# Changing a minibinder against a Bacteroidota flavodoxin

The target, flavodoxin: MKKTGLFYSFNTHKTAQVAQKIKELWEGDIDEINVEKASDDQLMAYDNYIMGVPTWFDGELPNYWDELVPALEDMNFKGKTFAIFGNGDQKGYPENFGDGVGIMAEIVEKQGGKVIGYTEADDYEFESSRALRDGKFVGLLLDFENQARKNNSRIKNWVKQIANQMVS

The 77-residue starting binder: VTLAQKYERGLAFFEAESANGSPIVNEIVEAYEELLAAHRAGDDARVRELLARLAVLRKLNKEENRRRARRRRGTIR

This is the structural model for those sequences.
Amino acid sequence: MKKTGLFYSFNTHKTAQVAQKIKELWEGDIDEINVEKASDDQLMAYDNYIMGVPTWFDGELPNYWDELVPALEDMNFKGKTFAIFGNGDQKGYPENFGDGVGIMAEIVEKQGGKVIGYTEADDYEFESSRALRDGKFVGLLLDFENQARKNNSRIKNWVKQIANQMVS
Amino acid sequence: VTLAQKYERGLAFFEAESANGSPIVNEIVEAYEELLAAHRAGDDARVRELLARLAVLRKLNKEENRRRARRRRGTIR
């Protein structure tokens, strides 16, 4: 089994809650990495990446992810796979729903990474999202404010999907 | 959400950041306070000016945050 890393901020509530559910469901070895303390070596140490990337103010990456962008842009991710999830509020921020997921997908793809774990977008209501490609999200979007009852099944299905798609 | 609500969210975000004493963040907070006042006064020319100023300041703030992160991580060049 190739190495799998679960990258998120340990100082979050919703993102960390999703990450813990993913870890519970994961059937292989998985390392948890706090992105707020991640070294460059840790960012390169894995074959499969699961990243928790919420969307902050005005459609931007959280500061702790944005601070890593220069380092990520100097890395070569060829042969590595990335599955990205993020929480959002499709009614409160309909013009930037899940933008962080889309931004991170573009960054890792530009560096040669393969993004997996696309999900259907038809069960959501929003105005625009940088995570949207040809009618699908490039990752898993979860909405605790408007669709909380769907989160557990969405996470369970996504974990099965990405485990089948990851490099083994 | 309304424009006033969007500006209030921006102000609240950067007020929380201003506790670190950053001069750039302090300028951003001041610009948001002026932006809310100009918006409430219907001064569209001033609103446009302040939005342009905020775009520059926010870009500078991102660059500074990234520079600090590189220094903390020992990757400064």

The site is largely acidic, with exposed aromatic residues at target Trp56, Phe57 and Tyr93. The binder meets it with helices 1 and 3. Every structure and outcome here is computed, not measured. Each mutant is built on the current lead, initially the starting binder, and compared with it.

## Arg9 to Lys, Phe13 to Met, Ala69 to Val, Arg70 to Lys

Q: In helix 1, Arg9 hydrogen-bonds to target Tyr93 and Phe13 rests on target Trp56 and Phe57. In helix 3, Ala69 meets target Glu67 and Arg70 has no lasting partner. Is binding gained or reduced?

A: Neither; predicted binding holds and the lead stays. Lys9 releases Tyr93, but Met13 and Val69 keep their positions' contacts, which may suffice.

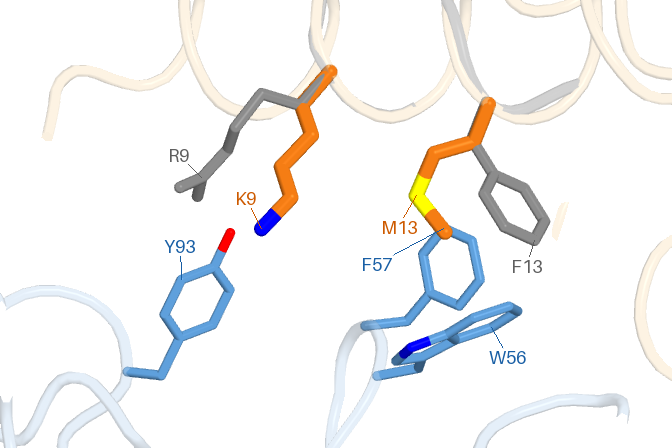
Phe13 to Met and Arg9 to Lys near target Trp56, Phe57 and Tyr93, with old side chains gray, new ones orange and target residues blue. Throughout, dashed lines are the polar contacts of just the one model drawn; the text goes by what most predictions agree on, which may be fewer bonds.

## Arg66 to Phe

Q: Helix 3's Arg66 binds target Asp66 through charge and a backbone hydrogen bond, and leans on target Val69 and Pro70. Does phenylalanine raise affinity?

A: No, predicted affinity plunges, and no reliable pose emerges. The ring's inability to supply either polar interaction is the likely cause.

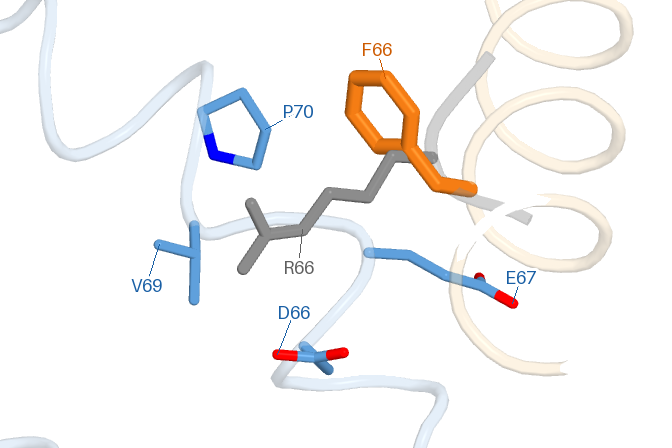
Arg66 to Phe beside target Asp66, Val69 and Pro70.

## Phe14 to Met, Lys62 to Ser

Q: Phe14 lies against target Phe57, and Lys62 forms a salt bridge with target Glu60. Are these changes harmful or helpful?

A: Harmful, in the prediction, with the pose uncertain. Losing either the ring or the charge could be responsible.

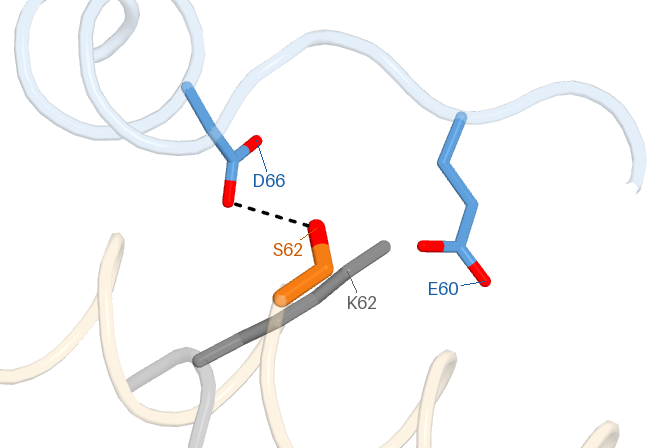
Lys62 to Ser near target Glu60 and Asp66.

## Phe13 to Lys, Val25 to Glu, Arg58 to Gly, Thr75 to Glu

Q: Phe13 and Arg58 both touch target Phe57, and Arg58 pairs with target Asp58 and Glu60. Helix 2's Val25 has no regular contact; Thr75 grazes target Asp40. How does binding shift, if at all?

A: Predicted binding shifts sharply downward, without a dependable pose. Stripping aromatic packing while adding negative charge probably suits this site poorly.

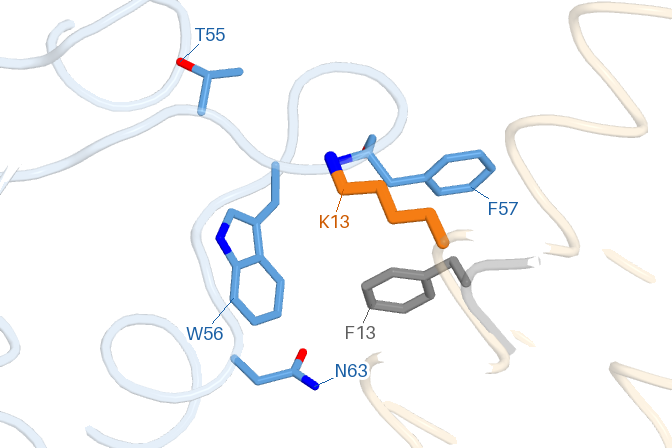
Phe13 to Lys, overlaid on the earlier pose, near target Trp56, Phe57 and Asn63.

## Thr75 to Glu

Q: Thr75 only brushes target Asp40. Would this change alone be a step backward?

A: No, the prediction stands still, as does the lead. Glu75 sits near the like-charged Asp40, apparently tolerated at the interface's edge.

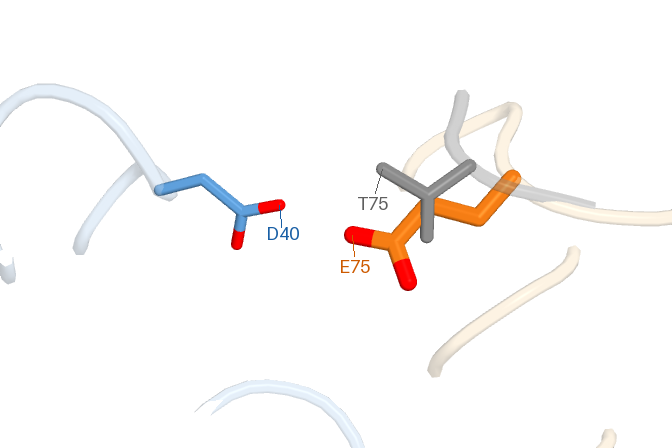
Thr75 to Glu beside target Asp40.

## Lys6 to Arg

Q: Helix 1's Lys6 forms a salt bridge with target Glu95. Is binding gained or reduced with arginine?

A: Predicted binding gains greatly, and this becomes the current lead. Arg6 keeps Glu95, adds target Asp58, hydrogen-bonds to the target's Gly92 backbone and lies against its Tyr93. Arginine's broad, flat guanidinium group likely bridges partners that lysine cannot reach together.

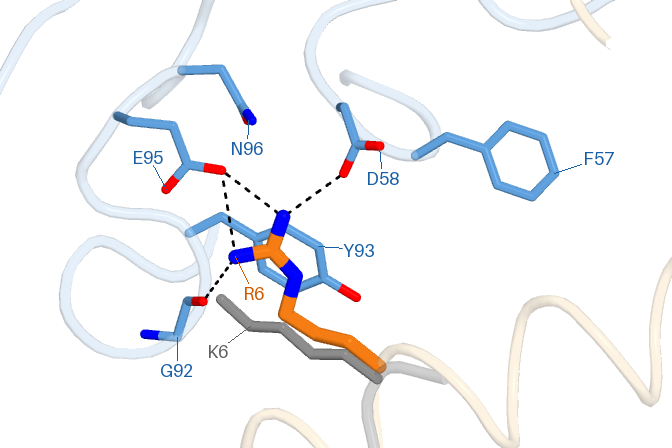
Lys6 to Arg among target Asp58, Gly92, Tyr93 and Glu95.

## Arg6 to Ala, Phe14 to Leu, Lys62 to Glu, Ala69 to Arg

Q: Arg6 holds that network, Phe14 meets target Phe57, Lys62 now skims target Glu60 and Asp66, and Ala69 touches target Glu67. Does this mutant improve affinity?

A: No, computed affinity falls steeply and the pose is unresolved. Removing Arg6 and placing Glu62 near acids are both plausible causes.

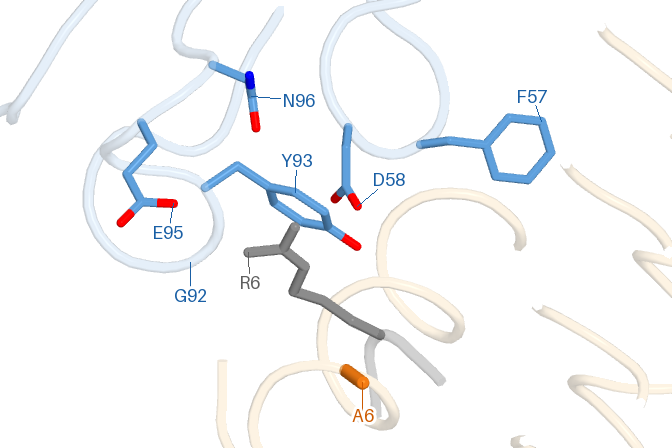
Arg6 to Ala near target Asp58, Tyr93 and Glu95.

## Val1 to Met, Arg6 to Glu

Q: Terminal Val1 touches target Tyr93 and bonds through its backbone to target Asp89; Arg6 bridges target Asp58 and Glu95. Harmful or helpful?

A: Very harmful to the modelled complex, which lacks a trustworthy pose. Glu6 would probably repel those acids, though Met1 may contribute.

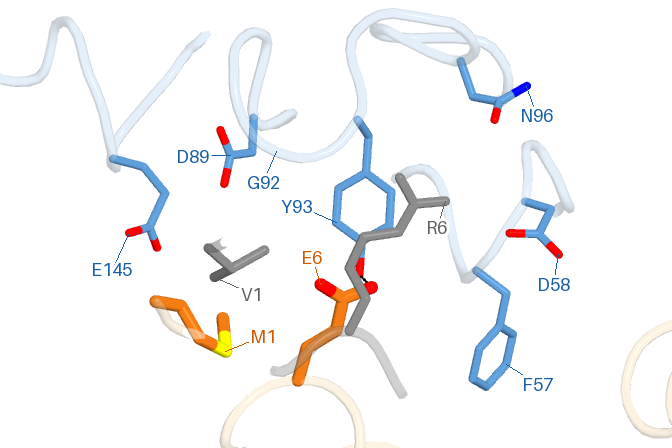
Arg6 to Glu and Val1 to Met near target Asp58, Asp89 and Tyr93.

## Gly10 to Asp, Tyr32 to Arg

Q: Gly10 in helix 1 and Tyr32 in helix 2 each graze target Phe57. Which way does binding move?

A: Far downward, by prediction. The binder repositions: Asp10 presses on Phe57, Arg32 skims target Tyr93, and Val1 loses its contacts. A carboxylate may be unwelcome against that ring.

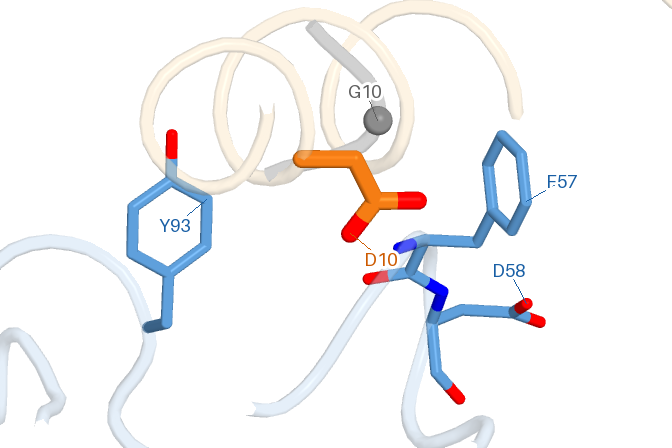
Gly10 to Asp near target Phe57, Asp58 and Tyr93.

## Phe13 to Met

Q: Phe13 covers target Trp56 and Phe57. Would methionine alone be a step backward?

A: Yes, predicted binding worsens. Met13 touches both rings, so the contacts don't explain it. The earlier mutant containing Met13 held level, suggesting that context matters.

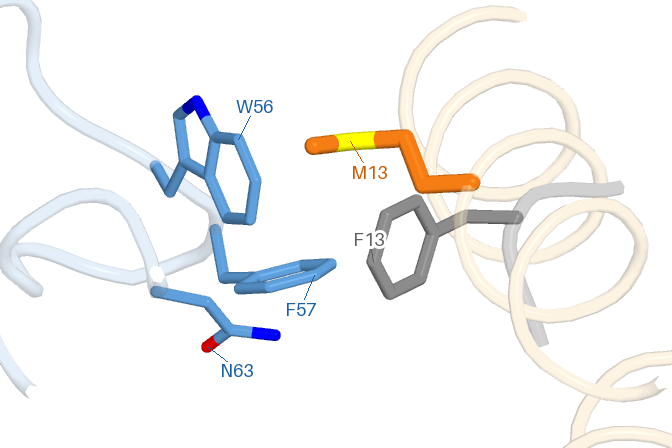
Phe13 to Met beside target Trp56 and Phe57.

## Arg58 to Lys, Ala69 to Ser, Arg72 to Tyr, Arg73 to Asn

Q: Along helix 3, Arg58 engages target Phe57, Asp58 and Glu60, Ala69 and Arg72 meet target Glu67, and Arg73 binds target Ala38 and Asp40. Is binding gained or reduced?

A: Predicted binding is greatly reduced, and the pose moves. Lys58 keeps the acids but loses Phe57, Ser69 stays on Glu67, and Tyr72 and Asn73 disengage. Lost charge pairing likely contributes.

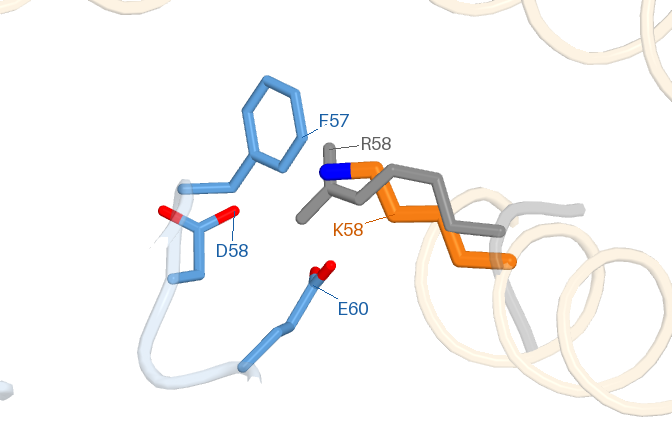
Arg58 to Lys near target Phe57, Asp58 and Glu60.

## Gly10 to Ala, Phe13 to Tyr, Ala69 to Arg, Thr75 to Arg

Q: Gly10 skims target Phe57, Phe13 covers target Trp56 and Phe57, Ala69 meets target Glu67, and Thr75 is free. Does affinity rise?

A: Yes, predicted affinity improves, and all four changes enter the lead. Ala10 nestles against Phe57, while Tyr13 keeps both rings and hydrogen-bonds to target Asn63. Arg69 pairs with Glu67, touches target Leu68 and bonds to the target backbone at Val35 and Ala38. Arg75 finds no partner. Fuller packing and added polar bonds probably help, but no single change can claim the credit.

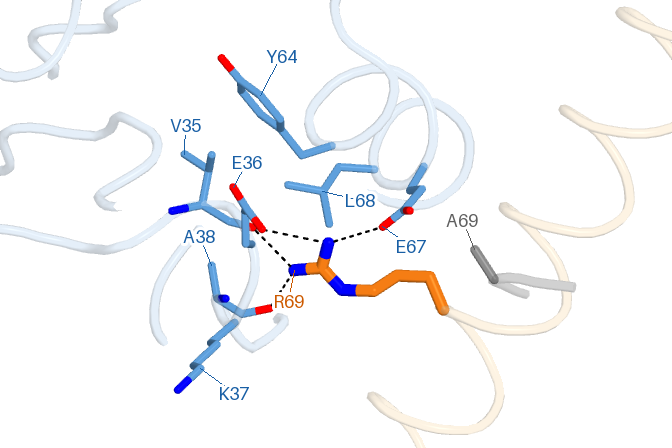
Ala69 to Arg among target Val35, Ala38, Glu67 and Leu68.

## Asn65 to His

Q: Helix 3's Asn65 lightly touches target Asn63 and Glu67. Is histidine harmful or helpful?

A: Neither; it is computed to be roughly neutral, so the lead stays. His65 rests on Glu67 and hydrogen-bonds to it, but Val1 leaves target Tyr93, perhaps offsetting that.

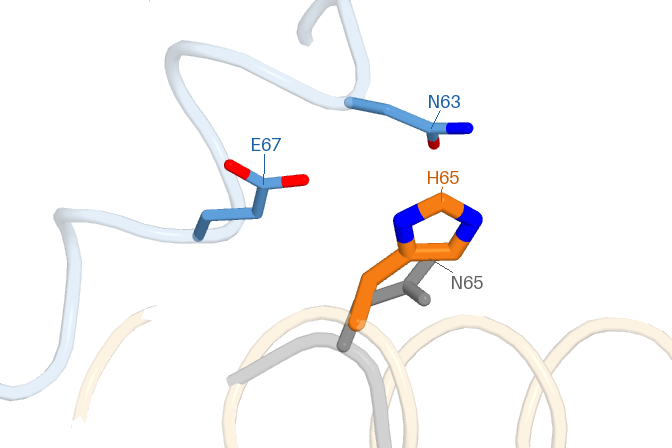
Asn65 to His beside target Asn63 and Glu67.

## Arg9 to Asn, Asn65 to His

Q: Arg9 hydrogen-bonds to target Tyr93, while Asn65 skims target Asn63 and Glu67. How does binding shift when both change?

A: Upward in the prediction, making this the current lead. Asn9 only grazes Tyr93, but His65 now touches and hydrogen-bonds to both Asn63 and Glu67. Since His65 alone was neutral, the shorter Asn9 may let the binder settle better.

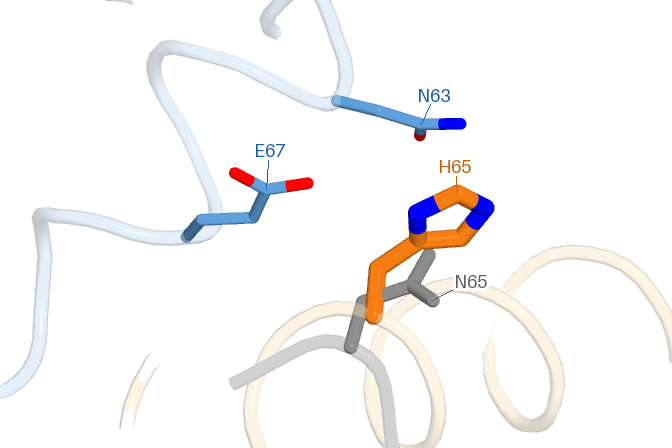
Asn65 to His near target Asn63 and Glu67.

## Tyr13 to Arg, Arg58 to Lys

Q: Tyr13 contacts target Trp56, Phe57 and Asn63; Arg58 contacts target Phe57, Asp58 and Glu60. Would this be a step backward?

A: Yes, predicted binding worsens greatly. Arg13 keeps the rings but loses Asn63, and Lys58 retains only Asp58. Positive charge alone seems insufficient here.

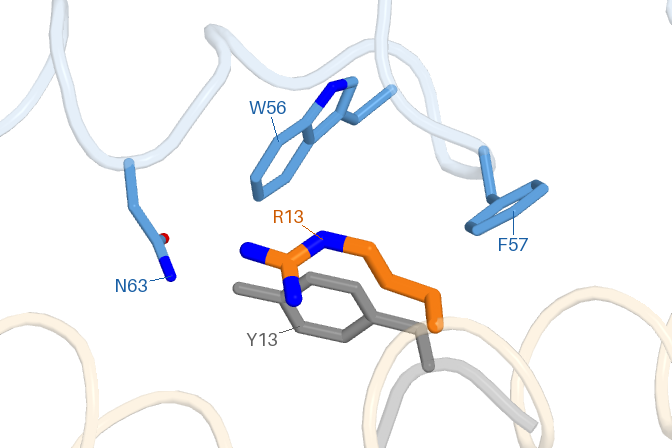
Tyr13 to Arg near target Trp56, Phe57 and Asn63.

## Val1 to Ala, Arg58 to Lys, Arg69 to Tyr, Arg73 to Tyr

Q: Val1 meets target Asp89 and Tyr93, and Arg58 spans target Phe57, Asp58 and Glu60. Arg69 binds target Glu67 and nearby backbone; Arg73 pairs with target Asp40. Is binding gained or reduced?

A: Heavily reduced, by prediction. Ala1 makes only glancing contact, Lys58 again loses Phe57, Tyr69 packs without the polar bonds, and Tyr73 detaches. These losses probably add up.

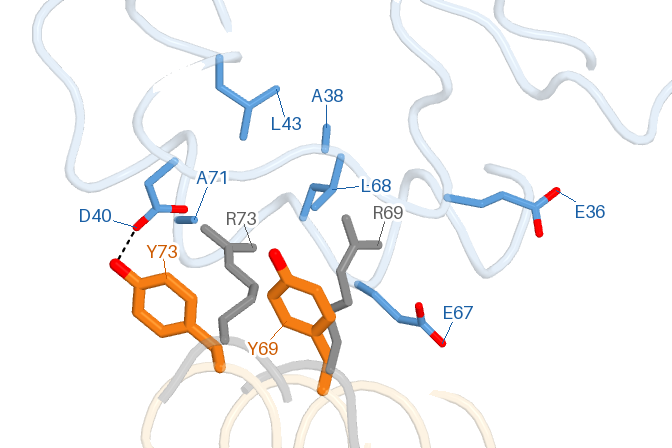
Arg69 to Tyr and Arg73 to Tyr near target Ala38, Asp40, Glu67 and Leu68.

## Arg6 to Asp, Phe14 to Leu, Arg70 to Lys, Arg72 to Leu

Q: Arg6 bridges target Asp58 and Glu95, Phe14 meets target Phe57, Arg70 grazes target Pro70, and Arg72 pairs with target Glu67. Does affinity improve?

A: No, predicted affinity drops sharply, with no convincing pose. Charge reversal at position 6 is a likely contributor, though untested alone.

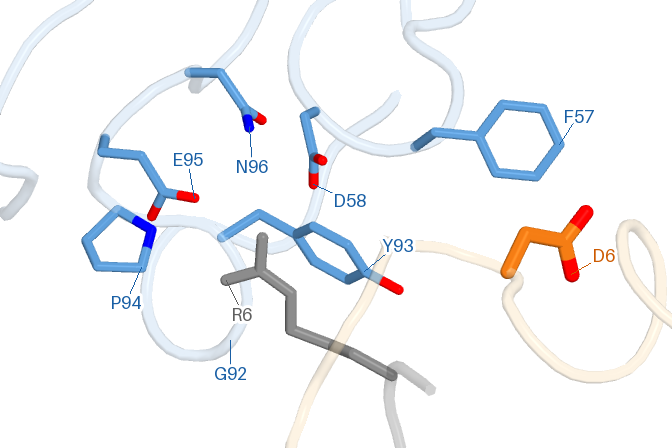
Arg6 to Asp, overlaid on the earlier pose, near target Asp58, Tyr93 and Glu95.

## What this target wants

The best design carries Arg6, Asn9, Ala10, Tyr13, His65, Arg69 and Arg75. It has a confidently modelled interface and far better predicted binding than the start.

Its sequence: VTLAQRYENALAYFEAESANGSPIVNEIVEAYEELLAAHRAGDDARVRELLARLAVLRKLNKEEHRRRRRRRRGRIR

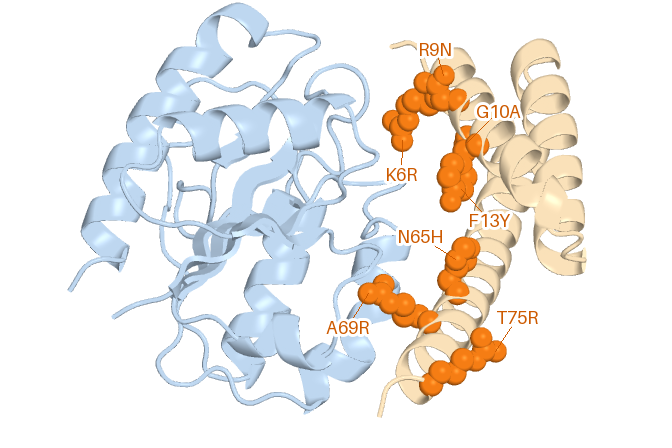
The final complex, with target pale blue, binder pale orange and changed side chains as orange spheres.

The predictions favor a binder that surrounds the target's aromatic patch and answers its acids with positive charge. The clearest single-change evidence supports Arg6 between target Asp58 and Glu95, Arg66 against target Asp66, and an aromatic residue at position 13 over target Trp56 and Phe57.

Grouped changes suggest a small, nonpolar Ala10 and an aromatic Phe14 beside target Phe57, with Arg58 covering both that ring and the neighboring acids. Further along helix 3, they favor Lys62 at target Glu60, Arg69 and Arg72 at target Glu67, and Arg73 at target Asp40. His65 is favored together with Asn9, while peripheral position 75 appears tolerant.

The predictions argue against acids at binder positions 6, 10 and 62, lysine at 58, and trading interface arginines for uncharged side chains, although most of those changes appear only in combination.